Binder Edits on a Helix-and-Strand Surface of a DUF6972 Domain

The surface covered by the binder is a mixed one: the end of a helix, the edges of neighboring strands and a short loop. It offers greasy and aromatic side chains to pack against, several acidic groups, and exposed backbone that can take part in hydrogen bonds. The target is a DUF6972 domain-containing protein from Cyanophyceae, and the binder is a nanobody, a single antibody domain that makes most of its contacts through three loops, CDR1 to CDR3. All structures and outcomes described here were computed, not measured, and whether any of these designs really binds is unknown.

Target sequence: MQRLLQREGFVHVFNDEATMLRVAQAIIENGEFTGIIRNNERYGLYFASAIGYRIDINGSQIPLHYGEIKVTGDKYHVIPRTRPSQ
Starting nanobody sequence: QVQLQESGGGLVQPGGSLRLSCAASGRTDNPFSMSWFRQAPGKEREFVATAKVLGGRTFYADSVQGRFTVSRDNAKNTVYLQMNSLKPEDTAVYYCAILELYGGGRAHRYWGQGTQVTVSS

Backbone model:
Amino acid sequence: MQRLLQREGFVHVFNDEATMLRVAQAIIENGEFTGIIRNNERYGLYFASAIGYRIDINGSQIPLHYGEIKVTGDKYHVIPRTRPSQ
Amino acid sequence: QVQLQESGGGLVQPGGSLRLSCAASGRTDNPFSMSWFRQAPGKEREFVATAKVLGGRTFYADSVQGRFTVSRDNAKNTVYLQMNSLKPEDTAVYYCAILELYGGGRAHRYWGQGTQVTVSS
């Protein structure tokens, strides 16, 4: 987290692990396919309440309302975002 | 183990229709989606259509939107691809796939062996 924050200038984090798990399940049930790039399928869903925050190196926070599952090989990741990834 | 077998491919004239079937045998623990991909000679495999297991939502590649319809029959553990208004550009081997998502961020995709579709005058 600290190395990514220094390299990118920000990080995206879920509120907690329980939120991440609930977001993952909600996307599995109701998420929408948003594309496939390099064989990586993406599914996502908007949430009324913030599911996480974008935190910059100065500690400023922006609420995130979009959850995304990204399938890569034999894994998937759940990522909080502002909007579908490109 | 899950085994997928496609059927329904063949030779058809431009403007024609075909219906592909994909039968799954064996046990799927956590199926997330059932999808169709295709691969033309000398090209990379490309996405065609998907149906999510929960909610039944379907999605299509732009190149087939409005012409192809994916559907599922849970009782038969089968996914279908209805292909209408076929074009020579649709010529490819069509593969079905099942994506399973597990806890802990693990996934697995099962592939069929493919069925040839040829659209030619």

Residues are numbered sequentially along each chain. In the starting model, CDR1 and CDR2 of the binder lay over the target's helix end (Ile28, Glu29) and the strand residues Glu32, Phe33 and Tyr43. CDR3 ran beside target residues Val71, Asp74, Lys75 and Tyr76, with binder Arg109 in a salt bridge to target Glu41. This design was the first reference.

1. The first mutant carried one edit in CDR2, Lys52Glu. In the reference, the Lys52 side chain hydrogen-bonded to the backbone of target Ile28 and Glu29. The mutant is expected to be a weaker binder, so the reference stayed as it was. Glu52 reached the backbone of target Phe33 instead and packed against that residue. A likely reason is charge: the edit put an acid into a region that already holds target Glu29 and Glu32.

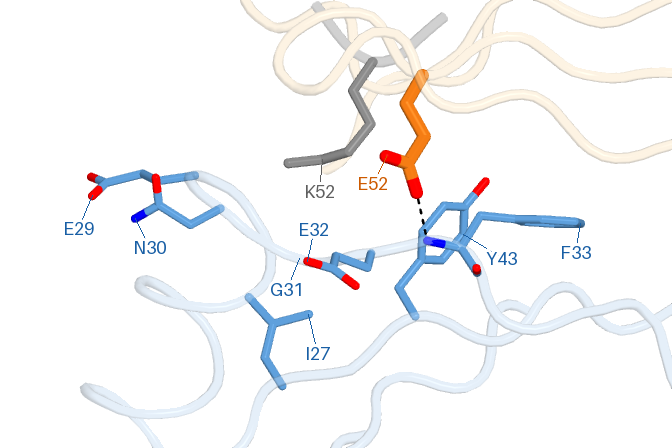
Lys52Glu beside target residues Ile27, Glu29, Asn30, Gly31, Glu32, Phe33 and Tyr43, with the old side chain in gray, the new one in orange and the target in blue. Throughout, dashed lines are the polar contacts of just the one model drawn; the text counts only contacts that most of the models share.

2. The next edit, Asn30Gly, was in CDR1, at a position with no steady contact to the target. Predicted affinity was higher, and the mutant became the reference, with Gly30 carried forward. Gly30 made no steady contact either, so the contacts do not explain the gain.

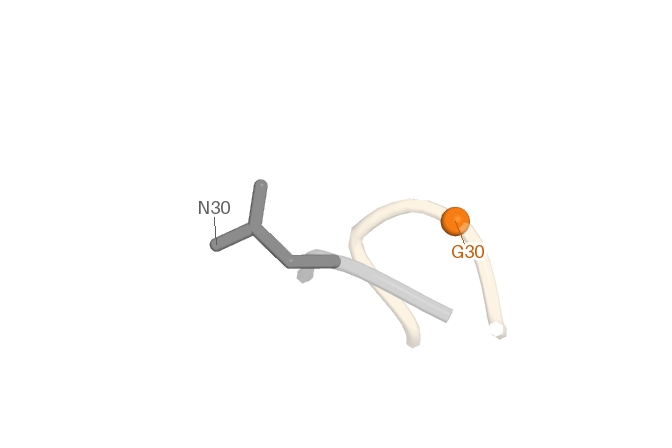
Asn30Gly in CDR1, with no target residue close enough to be drawn.

3. Two edits were combined here: Gly55Leu in CDR2 and Tyr102Lys in CDR3. Gly55 had only grazed target Glu29, while Tyr102 used its backbone to hydrogen-bond with target Tyr76. By the model, this mutant was less likely to bind, and neither edit was kept. Leu55 packed against target Glu29 and Asn30, and Lys102 retained the backbone bond. Leucine is a poor chemical match for such polar neighbors, which may have contributed, but the two edits cannot be separated.

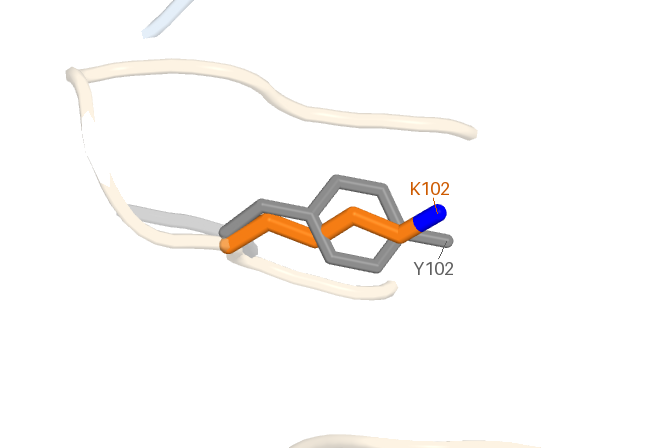
Tyr102Lys in CDR3, with no target residue close enough to be drawn.

4. Ser33Ile changed a small polar CDR1 residue that lay near target Glu41 and Tyr43 with only slight contact. The result was a lower predicted affinity, and Ser33 was retained. Ile33 did pack on target Tyr43, but binder Phe32 lost its packing on Ile28 and Tyr43, and Lys52 lost its bond to the Ile28 backbone. The bulkier side chain probably disturbed its neighbors and had no polar group with which to compensate.

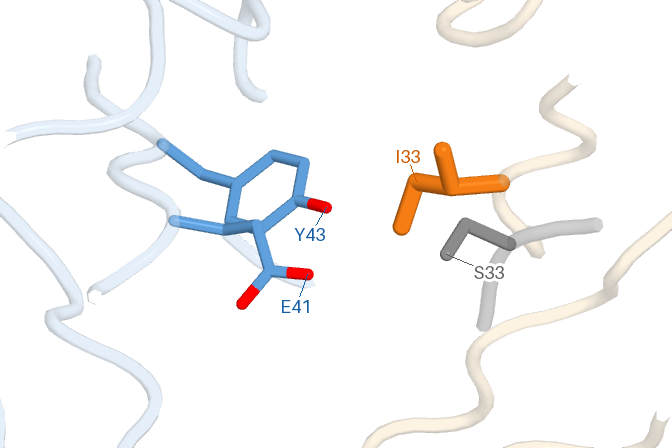
Ser33Ile beside target residues Glu41 and Tyr43.

5. This mutant paired Phe59Tyr in CDR2 with Leu101Met in CDR3. Phe59 had packed on target Phe33, and Leu101 on target Tyr76. The pair is expected to be a weaker binder than the reference, which stood. Tyr59 kept the packing and added a side-chain hydrogen bond to the Phe33 backbone, while Met101 touched Ile28, Tyr43, Ile69 and Tyr76. Against these gains, Phe32 lost its packing on Ile28 and Tyr43, and Lys52 its bond to the Glu29 backbone. Those losses may outweigh the new contacts, though neither edit can be blamed alone.

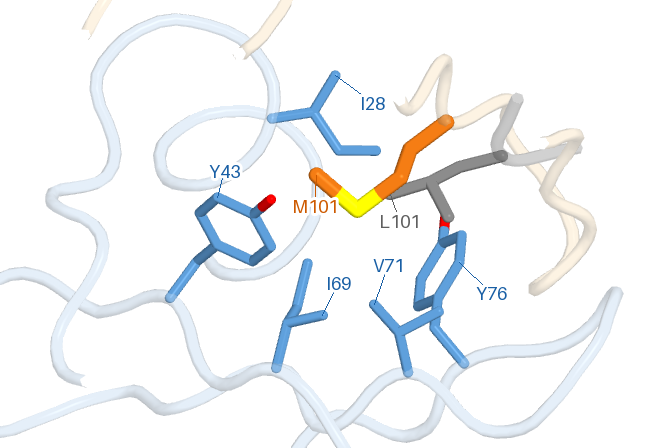
Leu101Met beside target residues Ile28, Tyr43, Ile69, Val71 and Tyr76.

6. Leu101Met was then combined with a different CDR3 edit, Arg106Ile. Leu101 packed on target Tyr76, and Arg106 lay loosely near Asp74, Lys75 and Tyr76. Predicted affinity fell, and both original residues remained. Met101 packed on Ile69 and Tyr76, while Ile106 made the same loose approach as the arginine. Loss of a positive charge near Asp74 is one possible cause, but the contribution of Met101 is unresolved.

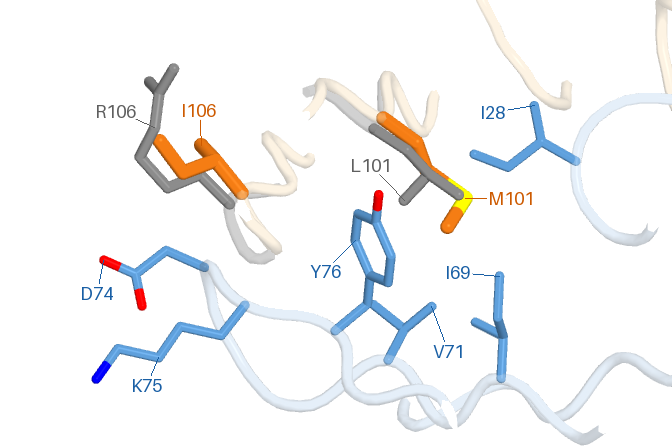
Leu101Met and Arg106Ile beside target residues Ile28, Ile69, Val71, Asp74, Lys75 and Tyr76.

7. Both edits of this mutant were in CDR3: Leu99Asp and Tyr102Leu. Leu99 packed on target Val71, and Tyr102 made its backbone hydrogen bond to Tyr76. The model rated the mutant a much weaker binder, and the reference was unchanged. No reliable placement of the mutant on the target emerged, so its contacts cannot be read. Putting a charged aspartate where leucine met a greasy valine is a plausible cause, although Tyr102Leu was present too.

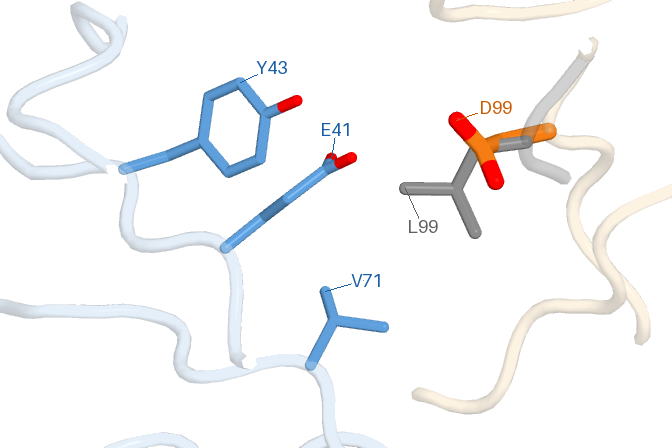
Leu99Asp, laid onto the earlier design's pose, beside target residues Glu41, Tyr43 and Val71.

8. Gly105Tyr placed a large aromatic side chain in CDR3, where Gly105 paired backbone to backbone with target Tyr76. Predicted affinity was essentially unchanged, and glycine was kept. Tyr105 preserved the pairing and packed on target Met20 and Tyr76, while binder Arg57 lost its packing on Glu32. The added contact seems to have brought little net benefit.

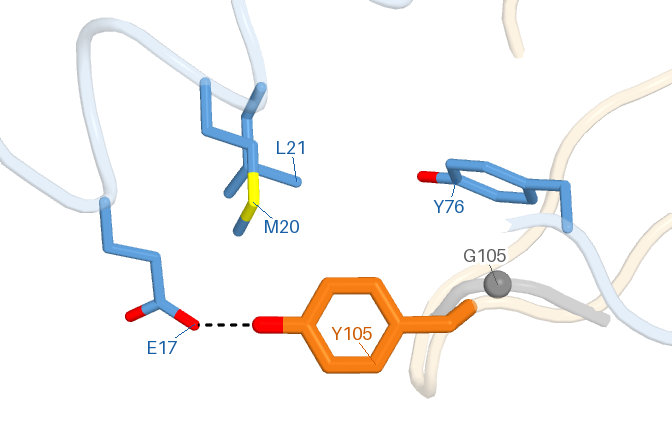
Gly105Tyr beside target residues Glu17, Met20, Leu21 and Tyr76.

9. Phe32Tyr in CDR1 was joined by Leu101Phe in CDR3. Phe32 had packed on target Ile28 and Tyr43, and Leu101 on Tyr76. This mutant was less likely to bind, by the model, and was not adopted. The binder shifted on the target: Tyr32 lost steady contact, whereas Phe101 packed on Ile28, Tyr43, Val71 and Tyr76. Lys52 also lost its bonds to the backbone of Ile28 and Glu29. The larger ring at 101 may have forced the shift, but the pairing leaves this uncertain.

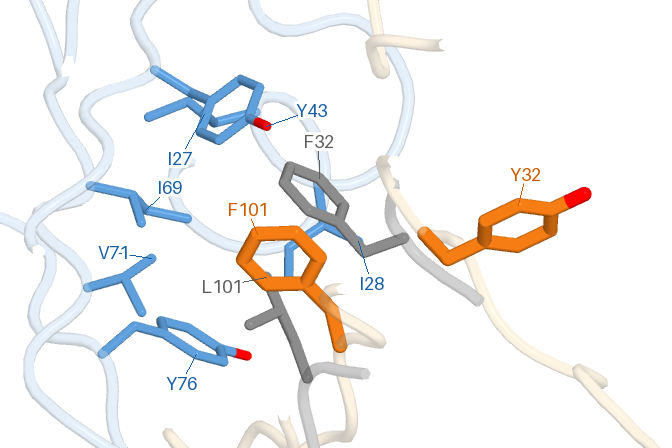
Leu101Phe and Phe32Tyr beside target residues Ile27, Ile28, Tyr43, Ile69, Val71 and Tyr76.

10. Leu54Val shortened a CDR2 side chain that packed on target Ile28 and Glu29. The model saw no real difference in binding, and leucine stayed. Val54 still packed on Glu29 but no longer on Ile28, so the lost contact was probably worth little.

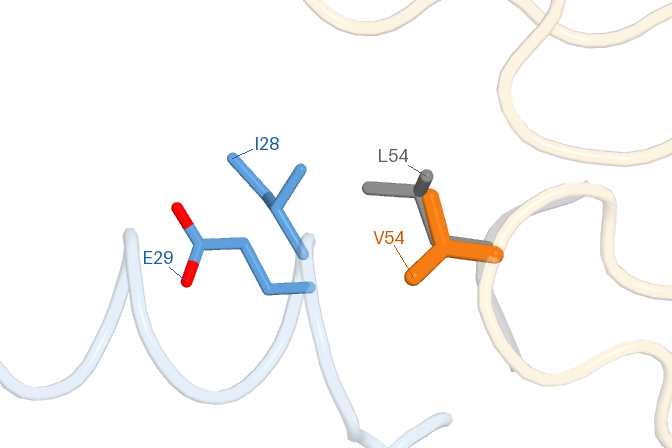
Leu54Val beside target residues Ile28 and Glu29.

11. Here Arg57Gln in CDR2 accompanied Gly105Val in CDR3. Arg57 packed on target Glu32 and formed a salt bridge with it; Gly105 held its backbone pairing with Tyr76. The mutant is expected to be a weaker binder, and the reference was retained. Gln57 kept the packing but, being uncharged, not the salt bridge. Val105 kept the pairing and packed on Tyr76. The missing salt bridge is the likelier cause, though Val105 was not tested alone.

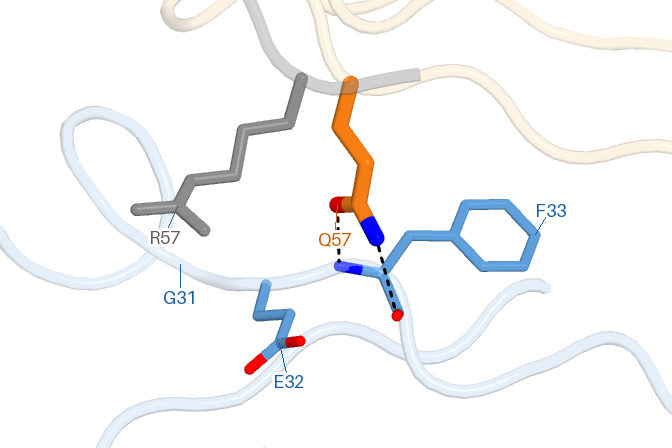
Arg57Gln beside target residues Gly31, Glu32 and Phe33.

12. Ser33Arg in CDR1 was combined with Lys52Thr in CDR2. Ser33 only grazed target Glu41 and Tyr43, while Lys52 hydrogen-bonded to the backbone of Ile28 and Glu29 and packed on Tyr43. Predicted affinity rose, and the mutant became the reference, carrying Arg33 and Thr52 forward. The Arg33 side chain hydrogen-bonded to the backbone of Ile27, Ile28 and Gly31 and packed on Ile28 and Tyr43; Thr52 packed on Asn30. Binder Val53 also gained backbone pairing with Glu29, although Phe32 lost its packing on Ile28 and Tyr43. Arginine's long, polar side chain probably more than replaced the lysine's bonds, but the edits were tested only together.

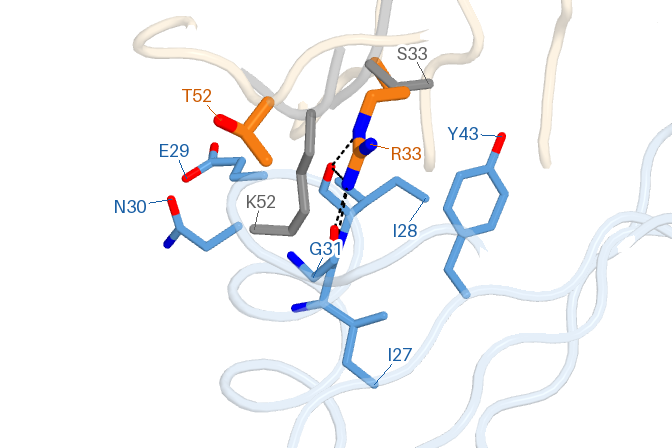
Ser33Arg and Lys52Thr, with the old binder laid onto the new pose, beside target residues Ile27, Ile28, Glu29, Asn30, Gly31 and Tyr43.

13. Phe59Met replaced an aromatic CDR2 residue that packed on target Gly31, Glu32 and Phe33. Binding was predicted to be about the same, and Phe59 was kept. Met59 still packed on Glu32 and Phe33, which suggests that a flexible greasy side chain can do much the same work here.

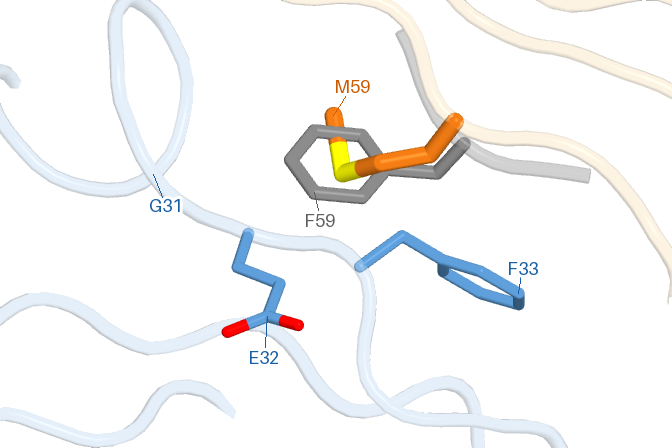
Phe59Met beside target residues Gly31, Glu32 and Phe33.

14. Two CDR2 edits, Val53Lys and Gly55Asp, came together. Val53 packed on target Glu29 and paired with its backbone; Gly55 had no steady contact. The mutant is expected to be a stronger binder and became the reference, with Lys53 and Asp55 carried forward. Lys53 kept both contacts, added a salt bridge with Glu29 and formed a backbone hydrogen bond to Asn30. Asp55 came only lightly near Asn30. Opposite charges at Lys53 and Glu29 offer a likely reason, but the share due to Asp55 is unknown.

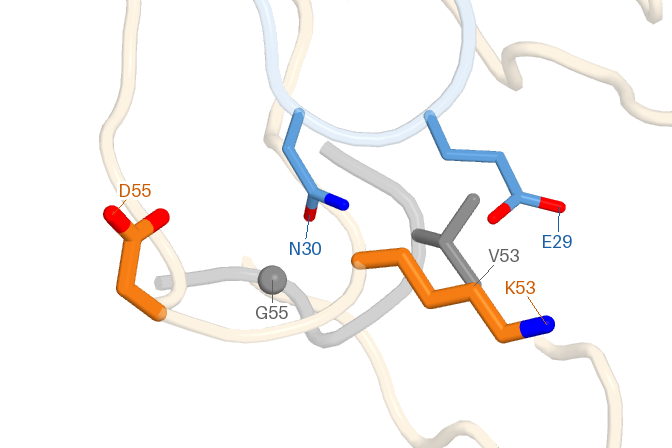
Val53Lys and Gly55Asp beside target residues Glu29 and Asn30.

15. Phe32Val trimmed a CDR1 side chain that by now made only marginal contact with target Ile28 and Glu29. Predicted affinity was lower, and phenylalanine remained. Val32 made the same marginal contacts, but Lys53 lost its backbone bond to Asn30 and Leu99 its packing on Ile28. The smaller, non-aromatic side chain may support the neighboring loops less well.

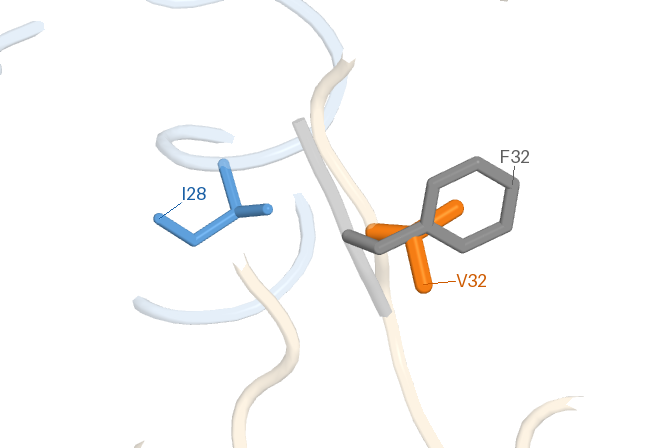
Phe32Val beside target residue Ile28.

16. Gly105Tyr was tried again, now on the changed background, where Gly105 still paired with the backbone of target Tyr76. Once more the model found binding about equal, and glycine stayed. Tyr105 kept the pairing. Gly104 gained a backbone bond to Tyr76, while Tyr102 lost its own and Lys53 lost its bond to Asn30; these exchanges may roughly cancel.

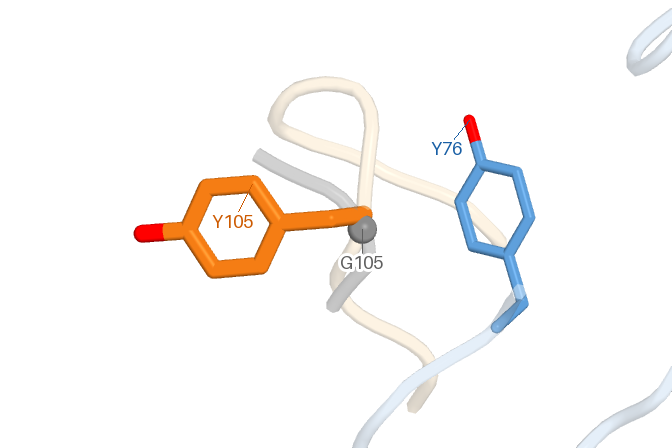
Gly105Tyr beside target residue Tyr76.

The best design was therefore the mutant with Lys53 and Asp55, which also carried Gly30, Arg33 and Thr52. It is predicted to be a far stronger binder than the starting design, and its modeled interface is confident.

Final nanobody sequence: QVQLQESGGGLVQPGGSLRLSCAASGRTDGPFRMSWFRQAPGKEREFVATATKLDGRTFYADSVQGRFTVSRDNAKNTVYLQMNSLKPEDTAVYYCAILELYGGGRAHRYWGQGTQVTVSS

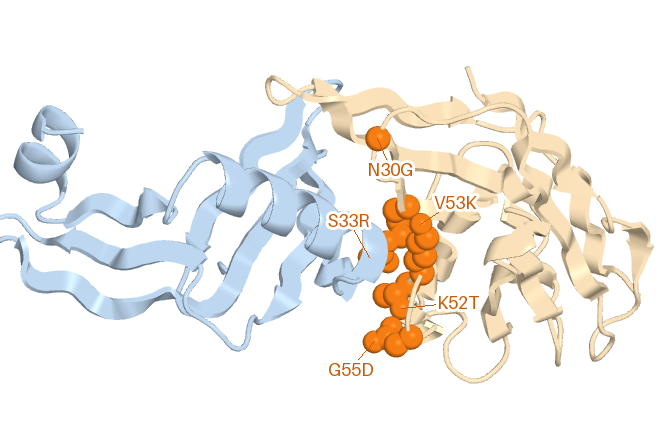
The whole final complex, with the target in pale blue, the binder in pale orange and the side chains that differ from the start as orange spheres.

What this target wants from a binder, according to the predictions, is polar and positive groups at the helix end and a greasy center in CDR3. At position 33, they favor a long side chain able to hydrogen-bond with exposed backbone: arginine appeared in a winning pair, whereas isoleucine lost alone. Lysine at 53 suits target Glu29, with the caveat that Asp55 came with it. Glutamate at 52 is best avoided, while threonine was acceptable beside Arg33. Arginine at 57 looks worth keeping, since its one replacement, in a pair, did worse.

Position 99 appears to need a greasy residue, and a charge there is a serious risk. Leucine remains the safest choice at 101, because methionine and phenylalanine appeared only in weaker mutants, though always with a second edit. Phenylalanine is favored at 32 even where its direct contact is slight. Positions 54, 59 and 105 have some freedom: valine, methionine and tyrosine, respectively, changed little. At 105, what persisted throughout was the backbone pairing with target Tyr76. Glycine at 30 is favored for reasons the contacts do not show.